# Fitting a nanobody to a charged helical surface

How does a binder grip a surface whose charged side chains are already well served by water? The site on this hemerythrin-like domain-containing protein from Nitrospirota is mostly helical and rich in glutamate, with arginine, histidines, tyrosines and small nonpolar residues in between. Covering it means paying for the water displaced.

Target sequence: MKTKRSSRPSFTEQDTLVTPTTPMLEQHFEEILEAVEEIHNLSAALRVIPLDDKNRDEYEGRLYAALTHLDHHVKPAIKEWDRVVDRMPED

Starting nanobody (VHH): EVQLVESGGGLVQPGGSLTLSCAASGFTVSTYSMAWYRQAPGKKRELVAYIFSDGFTDYMKSVKGRFTISRDNAKNSVYLQMNSLRAEDTAVYYCAAFTPSSVPEYWGQGTLVTVSS

In silico complex, binder last:
């Protein structure tokens, strides 16, 4: 007898954090998680390097790029999630 | 051996166009985030345009609508199409490759773009 919590979840297209899901929503989540990882790593680095470190301009630029990448996926992910929820009685 | 080689820089009049190329060897550009940076004399190096492995692109505000970054996976190359050039676009332009895990970046040697009447 299996419970939902006792399964070893796989984050494949068949197993996901949300149900129901779509391939589009899964892609958005994957990219969001990558952007969050990059934001975390760059933020941690910027907090410890000196203010005159030559790498600051590079890391700040990459941090901004990661934010725009995250923004690119967040609103479409919410829209896709809402679309799926709105259609649940029909599916 | 990893290399990024920029080309296509030169002298151009205001309002003109140039295409910069970045040929990569030793790694596959489609698996990296690729970017163009620029540095004008006496200025900080600034991120100009970038393309993520999923194909998303964006630009610094002052060049948006004028510059286009693109990737050709078959040629393992990245391009920067620069239109409506202005004097303030004068800089050395650098190609770079990045990953989310902050592995060491790869940089080209730069190509000079001069916008002058």
């Amino acid at each position: 007898m299996k419970t939902k919590r006792s399964s070893r979840p796989s984050f494949t297209e068949q197993d996901t954090l949300v149900t129901p899901t779509t391939p589009m929503l899964e892609q958005h989540f994957e990219e969001i998680l990558e952007a969050v990882e990059e934001i975390h790593n760059l933020s941690a680095a910027l907090r410890v390097i000196p203010l005159d470190d030559k790498n600051r301009d590079e890391y700040e630029g990459r941090l901004y790029a990661a934010l725009t990448h995250l923004d690119h996926h967040v609103k479409p992910a919410i829209k896709e999630w809402d679309r799926v929820v709105d259609r649940m009685p029909e599916d | 051996e990893v290399q990024l080689v920029e080309s296509g820089g030169g002298l151009v009049q205001p309002g003109g166009s140039l295409t910069l190329s970045c040929a990569a060897s030793g790694f596959t550009v489609s698996t990296y985030s690729m970017a163009w940076y620029r540095q004008a004399p006496g200025k900080k190096r600034e991120l100009v345009a970038y393309i993520f492995s999923d194909g998303f692109t964006d630009y610094m505000k002052s060049v948006k609508g004028r510059f286009t970054i693109s990737r050709d996976n078959a040629k393992n190359s990245v391009y920067l199409q620069m239109n409506s050039l202005r004097a303030e676009d004068t800089a050395v332009y650098y190609c770079a490759a990045f990953t989310p895990s902050s592995v060491p970046e790869y940089w080209g040697q730069g190509t000079l773009v001069t916008v002058s009447s």

All structures and outcomes here are computed predictions, and none is measured in a laboratory. Numbering runs sequentially along each chain, without an antibody scheme. Each candidate mutates the baseline, the best nanobody so far, and its mutations carry forward only if it ranks higher.

## 1. P100->H

Binder P100, in CDR3, rests against target E34 and E38 and makes a backbone hydrogen bond to N41. What does histidine do here?

Predicted affinity decreases sharply, and no reliable binding pose emerges. Proline's compact, rigid ring may hold the loop in a shape that fits the helix.

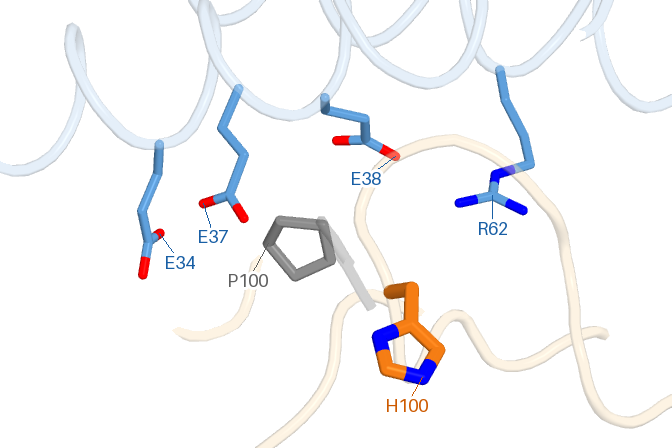
P100->H overlaid on the baseline pose, with the old side chain gray, the new one orange, and target E34, E37, E38 and R62 blue. Here and below, any dashes link polar atoms that lie close in one sampled model; the text follows the consensus of the predictions, so the two can differ.

## 2. Y50->H

In CDR2, Y50 lies against target A65 and hydrogen-bonds to T68. Can histidine take its place?

This candidate ranks far lower and cannot be placed with confidence. The smaller, more polar ring probably covers the alanine poorly.

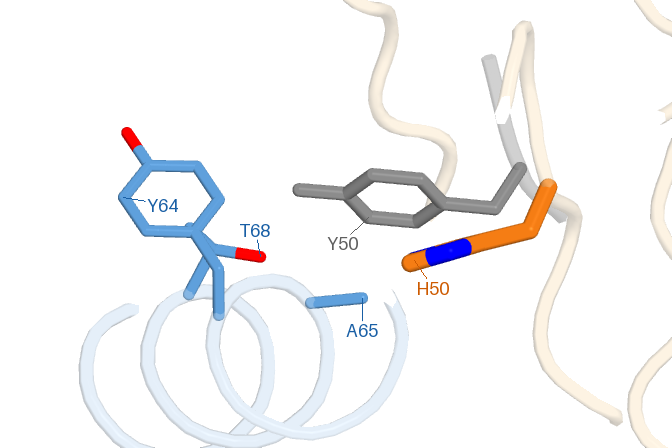
Y50->H near target Y64, A65 and T68.

## 3. F98->D

F98 of CDR3 leans on target R62. What if aspartate offers that arginine an opposite charge?

The mutation is predicted to be very harmful, leaving no dependable pose. Aspartate likely sacrifices broad packing while bringing negative charge near the target's glutamates.

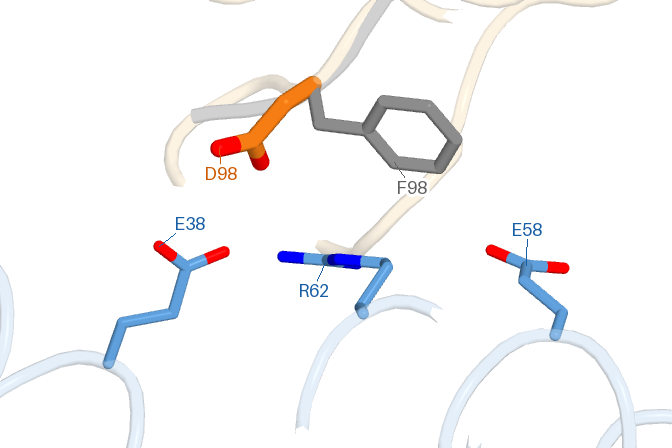
F98->D overlaid on the baseline pose, with target E38, E58 and R62.

## 4. F98->W

And if F98, against target R62, becomes tryptophan?

Predicted affinity increases, and W98 enters the baseline. It keeps the arginine contact and adds a hydrogen bond to target E38, although binder T99 loses its backbone bond to R62. The indole seems to serve both neighbors, offering a flat face to one and an NH donor to the other.

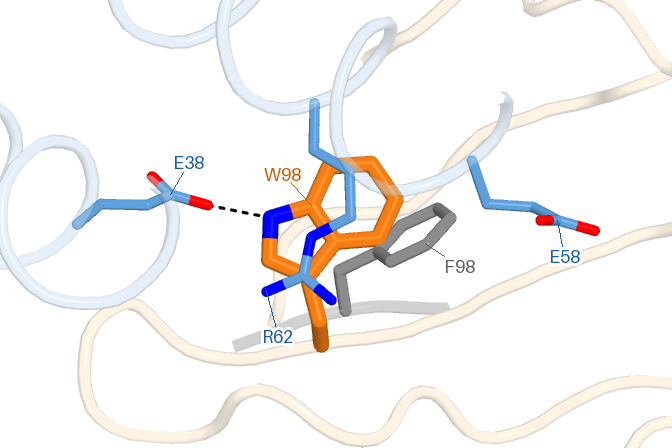
F98->W beside target E38, E58 and R62.

## 5. V103->D

V103 in CDR3 touches target N41, A45 and Y59, and its backbone bonds to R62. How does aspartate fare?

It is predicted to be roughly harmless, and the baseline keeps valine. D103 makes no lasting contact, but binder P100 gains packing against target E38, as does binder E105 against E58, which may offset the loss.

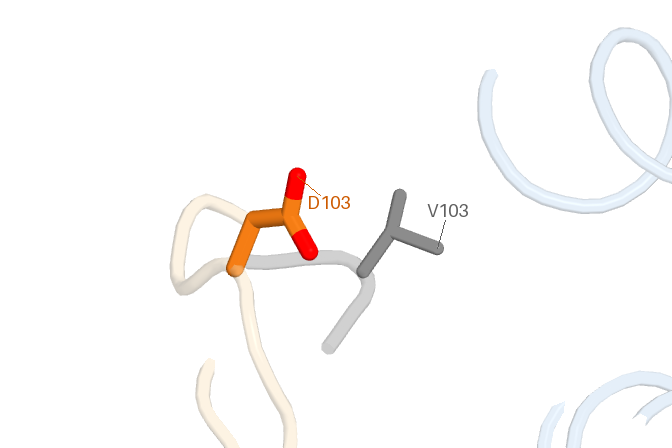
V103->D with the old binder overlaid on the new pose and no target residue close enough to draw.

## 6. D54->Y

D54 of CDR2 hydrogen-bonds to target H69 and H73, yet presses against the like-charged E31. What follows from an uncharged tyrosine?

The change is expected to reduce affinity greatly, and the pose becomes uncertain. The short carboxylate's bonds to the histidines may outweigh any repulsion.

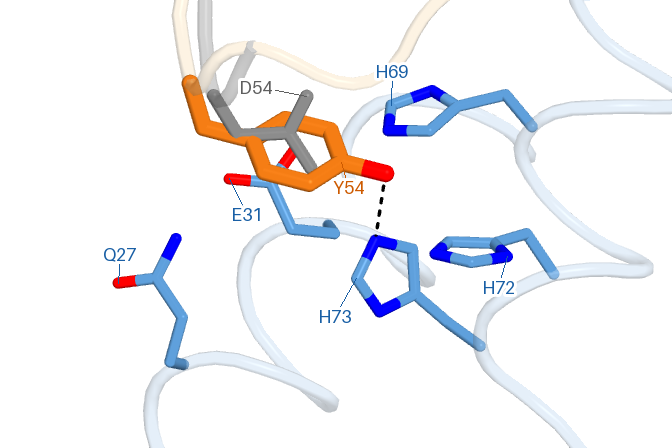
D54->Y among target Q27, E31, H69, H72 and H73.

## 7. F52->T

Nearby in CDR2, F52 covers target A65 and H69. Does threonine suit this spot?

The candidate ranks far lower. T52 touches only H69, and binder D54 stops packing against that histidine. Despite new contacts elsewhere, a small side chain apparently cannot replace a ring spanning a helical turn.

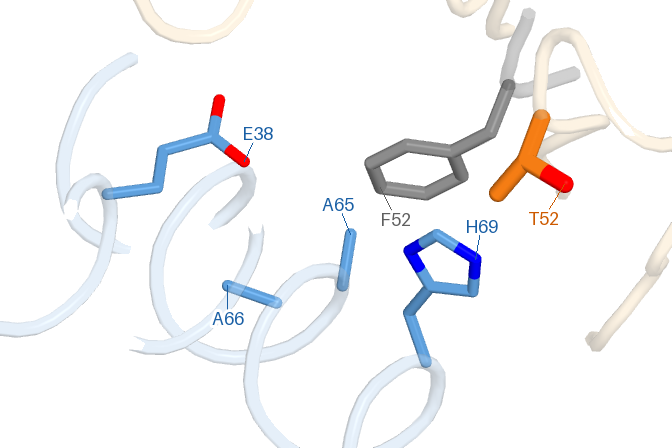
F52->T with target E38, A65, A66 and H69.

## 8. E105->A

E105 in CDR3 lies against target R62 and forms a salt bridge with it. What happens on trimming it to alanine?

The mutation is expected to enhance affinity and is carried forward. The A105 backbone bonds to target E58, while binder framework R45 gains a salt bridge with target D57 and a hydrogen bond to the backbone of target K54. Binder P100 and V103 lose some contacts. Removing a long, acidic side chain near E58 may let the framework settle closer.

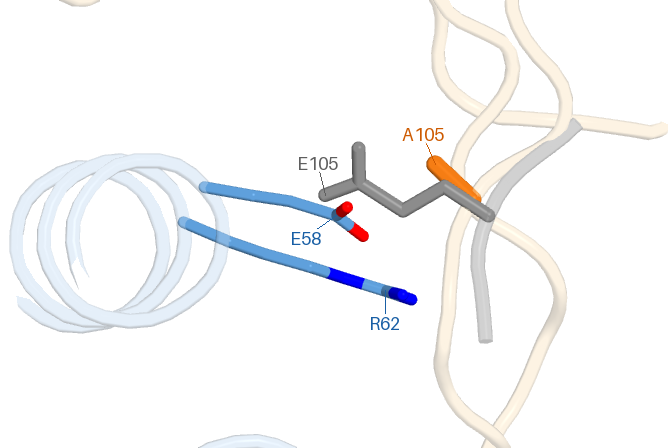
E105->A beside target E58 and R62.

## 9. A105->K

Binder A105 now meets target E58 through its backbone. How does lysine compare?

Predicted affinity decreases, so alanine stays. K105 forms a salt bridge with E58 but also approaches the positive target R62. Either charge at this position probably meets a repelling neighbor, which alanine avoids.

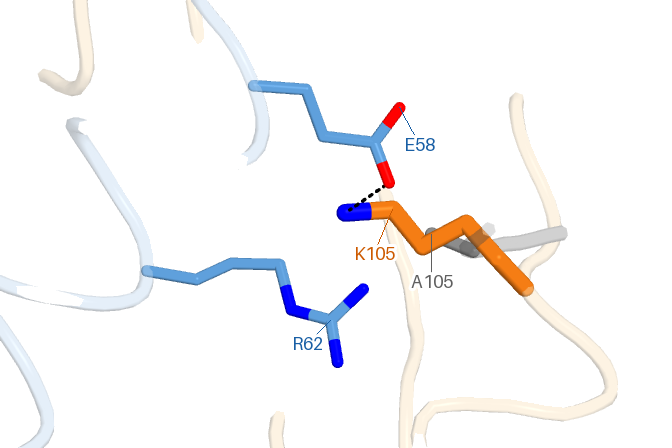
A105->K beside target E58 and R62.

## 10. D54->Q

Binder D54 still bonds to target H69 and H73, next to E31. Can glutamine, polar but neutral, do that job?

It ranks far lower, with no trustworthy pose. Taken with tyrosine, this suggests that aspartate's charge, its short reach, or both matter here.

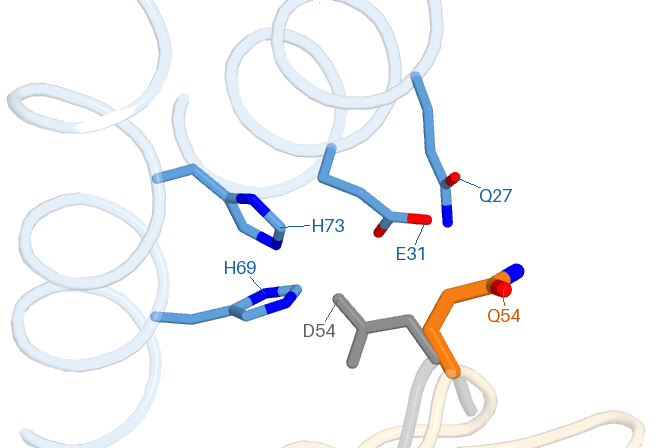
D54->Q overlaid on the baseline pose, with target Q27, E31, H69 and H73.

## 11. Y50->F

Binder Y50 contacts target A65 and hydrogen-bonds to T68. What if only its hydroxyl goes?

The removal is predicted to be harmful. F50 lies against target Y64, A65 and T68, but the hydrogen bond is gone. Given histidine's larger drop, the position appears to favor both the full ring and its polar tip.

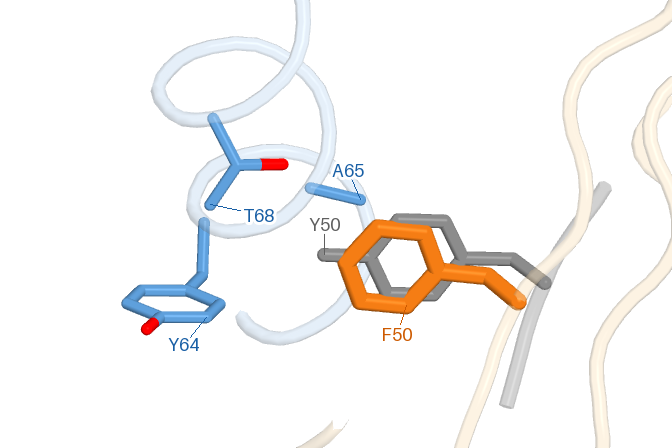
Y50->F with target Y64, A65 and T68.

## 12. D58->Y and P104->Y

Binder D58 in CDR2 only grazes target T68, while P104 in CDR3 rests on target Y59. What do tyrosines at both positions bring?

Predicted affinity decreases steeply. Binder Y58 spreads over target Y64, A65 and T68, but Y104 finds no stable partner, and binder R45 loses hydrogen bonds to target K54 and D57. The added bulk may shift the framework, though neither mutation can be blamed alone.

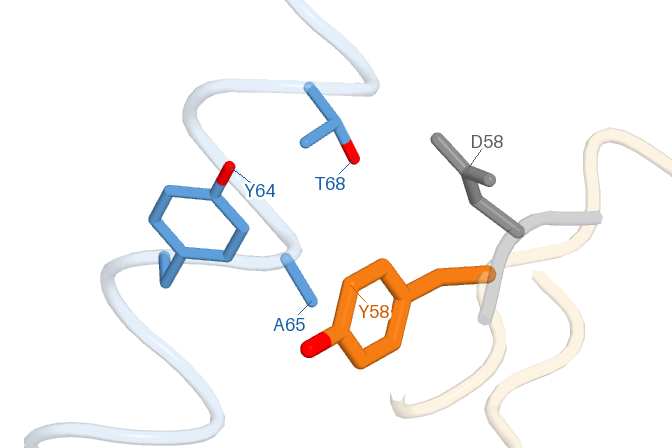
D58->Y near target Y64, A65 and T68.

## 13. F52->Y

Binder F52 sits over target A65 and H69. Does adding a hydroxyl matter?

The ranking is about unchanged, and phenylalanine remains. Y52 keeps the packing and bonds to the backbone of target A65 and A66. Those bonds may merely repay the cost of taking the hydroxyl out of water.

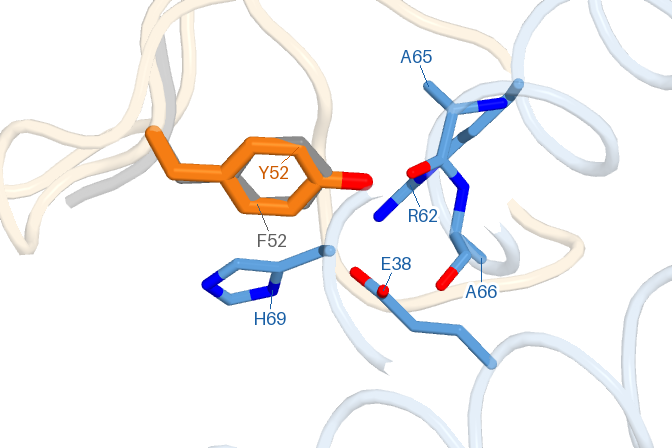
F52->Y among target E38, R62, A65, A66 and H69.

## 14. S33->T and P104->D

S33 in CDR1 has no persistent target contact, and binder P104 rests on target Y59. How do threonine and aspartate fare together?

The pair is predicted to be helpful, and both join the baseline. T33 still lacks a steady partner, and D104 only brushes target R62. Binder P100 regains target E34, and V103 regains N41 and its backbone bond to R62, while A105 loses its bond to target E58. CDR3 may be reseating, but the contacts do not show which mutation is responsible.

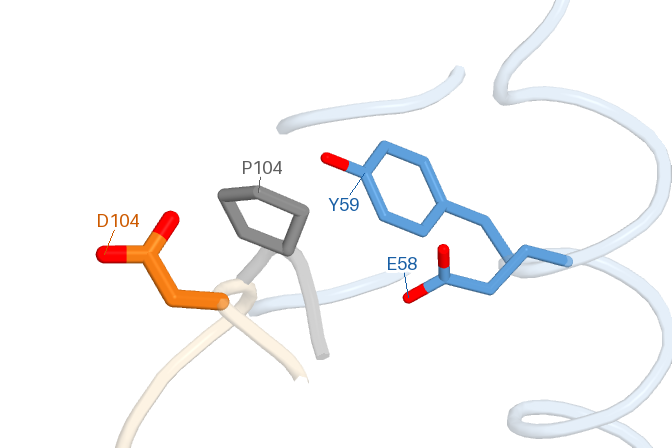
P104->D with target E58 and Y59.

## 15. P100->R and V103->T

Binder P100 touches target E34 and E38, while V103 meets target N41, Y59 and R62. What comes of arginine beside those acids and threonine in place of valine?

This candidate ranks far lower. R100 forms a salt bridge with E34 but loses proline's packing. T103 touches target L42 and Y59 and keeps the backbone bond to R62, while binder Y37 and R45 lose hydrogen bonds. The earlier histidine result makes the missing proline a plausible cause, although the two effects are not separated.

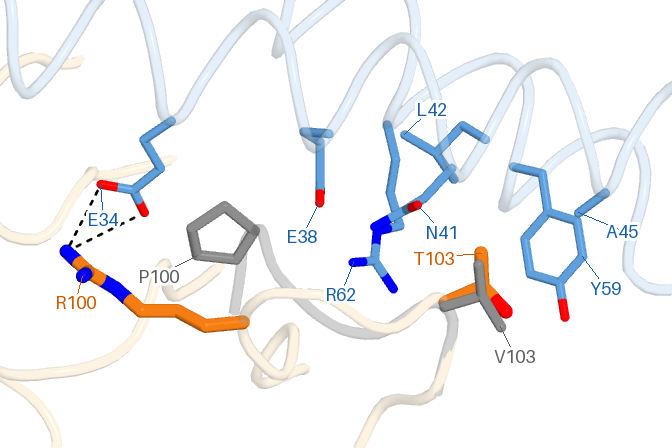
P100->R and V103->T near target E34, E38, L42, Y59 and R62.

## 16. D54->H and V103->E

Binder D54 bonds to target H69 and H73, and V103 lies against target N41 and Y59. What if the first gives up an acid and the second gains one?

The combination is expected to reduce affinity sharply, and no convincing pose remains. Losing D54 would fit the other results there, but E103 may contribute.

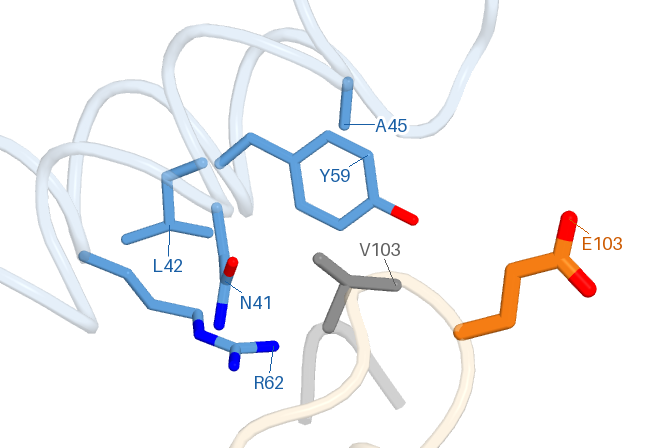
V103->E overlaid on the baseline pose, with target N41, L42, A45, Y59 and R62.

## What this target wants

The best design is candidate 14, which carries S33->T, F98->W, P104->D and E105->A. It ranks far higher than the start, with a confidently predicted interface.

Final sequence: EVQLVESGGGLVQPGGSLTLSCAASGFTVSTYTMAWYRQAPGKKRELVAYIFSDGFTDYMKSVKGRFTISRDNAKNSVYLQMNSLRAEDTAVYYCAAWTPSSVDAYWGQGTLVTVSS

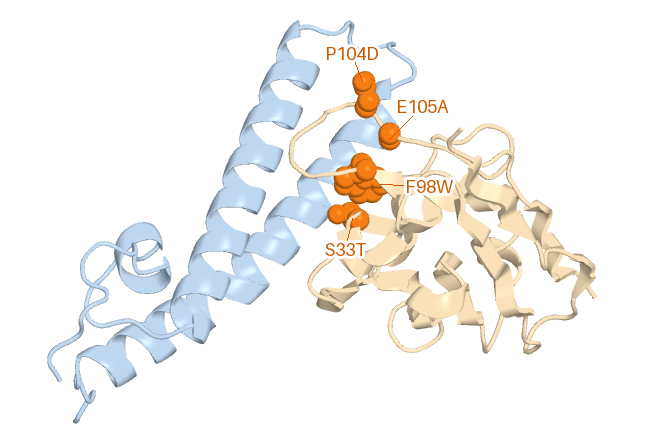
The final complex, with the target pale blue, the binder pale orange and side chains that differ from the start as orange spheres.

In CDR2, the predictions favor tyrosine at 50 to reach target T68, an aromatic ring at 52 over target A65 and H69, and aspartate at 54 for target H69 and H73. In CDR3, they favor tryptophan at 98 between target E38 and R62, proline at 100, and a small, neutral residue at 105. Binder T33 and D104 are supported only as a pair, while position 103 tolerates aspartate in its one isolated test. Binder F56 and framework Y37, K44, R45, L47 and W107 also contact the target, but their preferences are untested.

The predictions disfavor shrinking the rings at 50, 52 and 98, replacing binder D54 or P100, and adding a charge simply because an opposite one lies nearby. On this surface, close fit and well-placed hydrogen bonds appear to count for more than an extra salt bridge.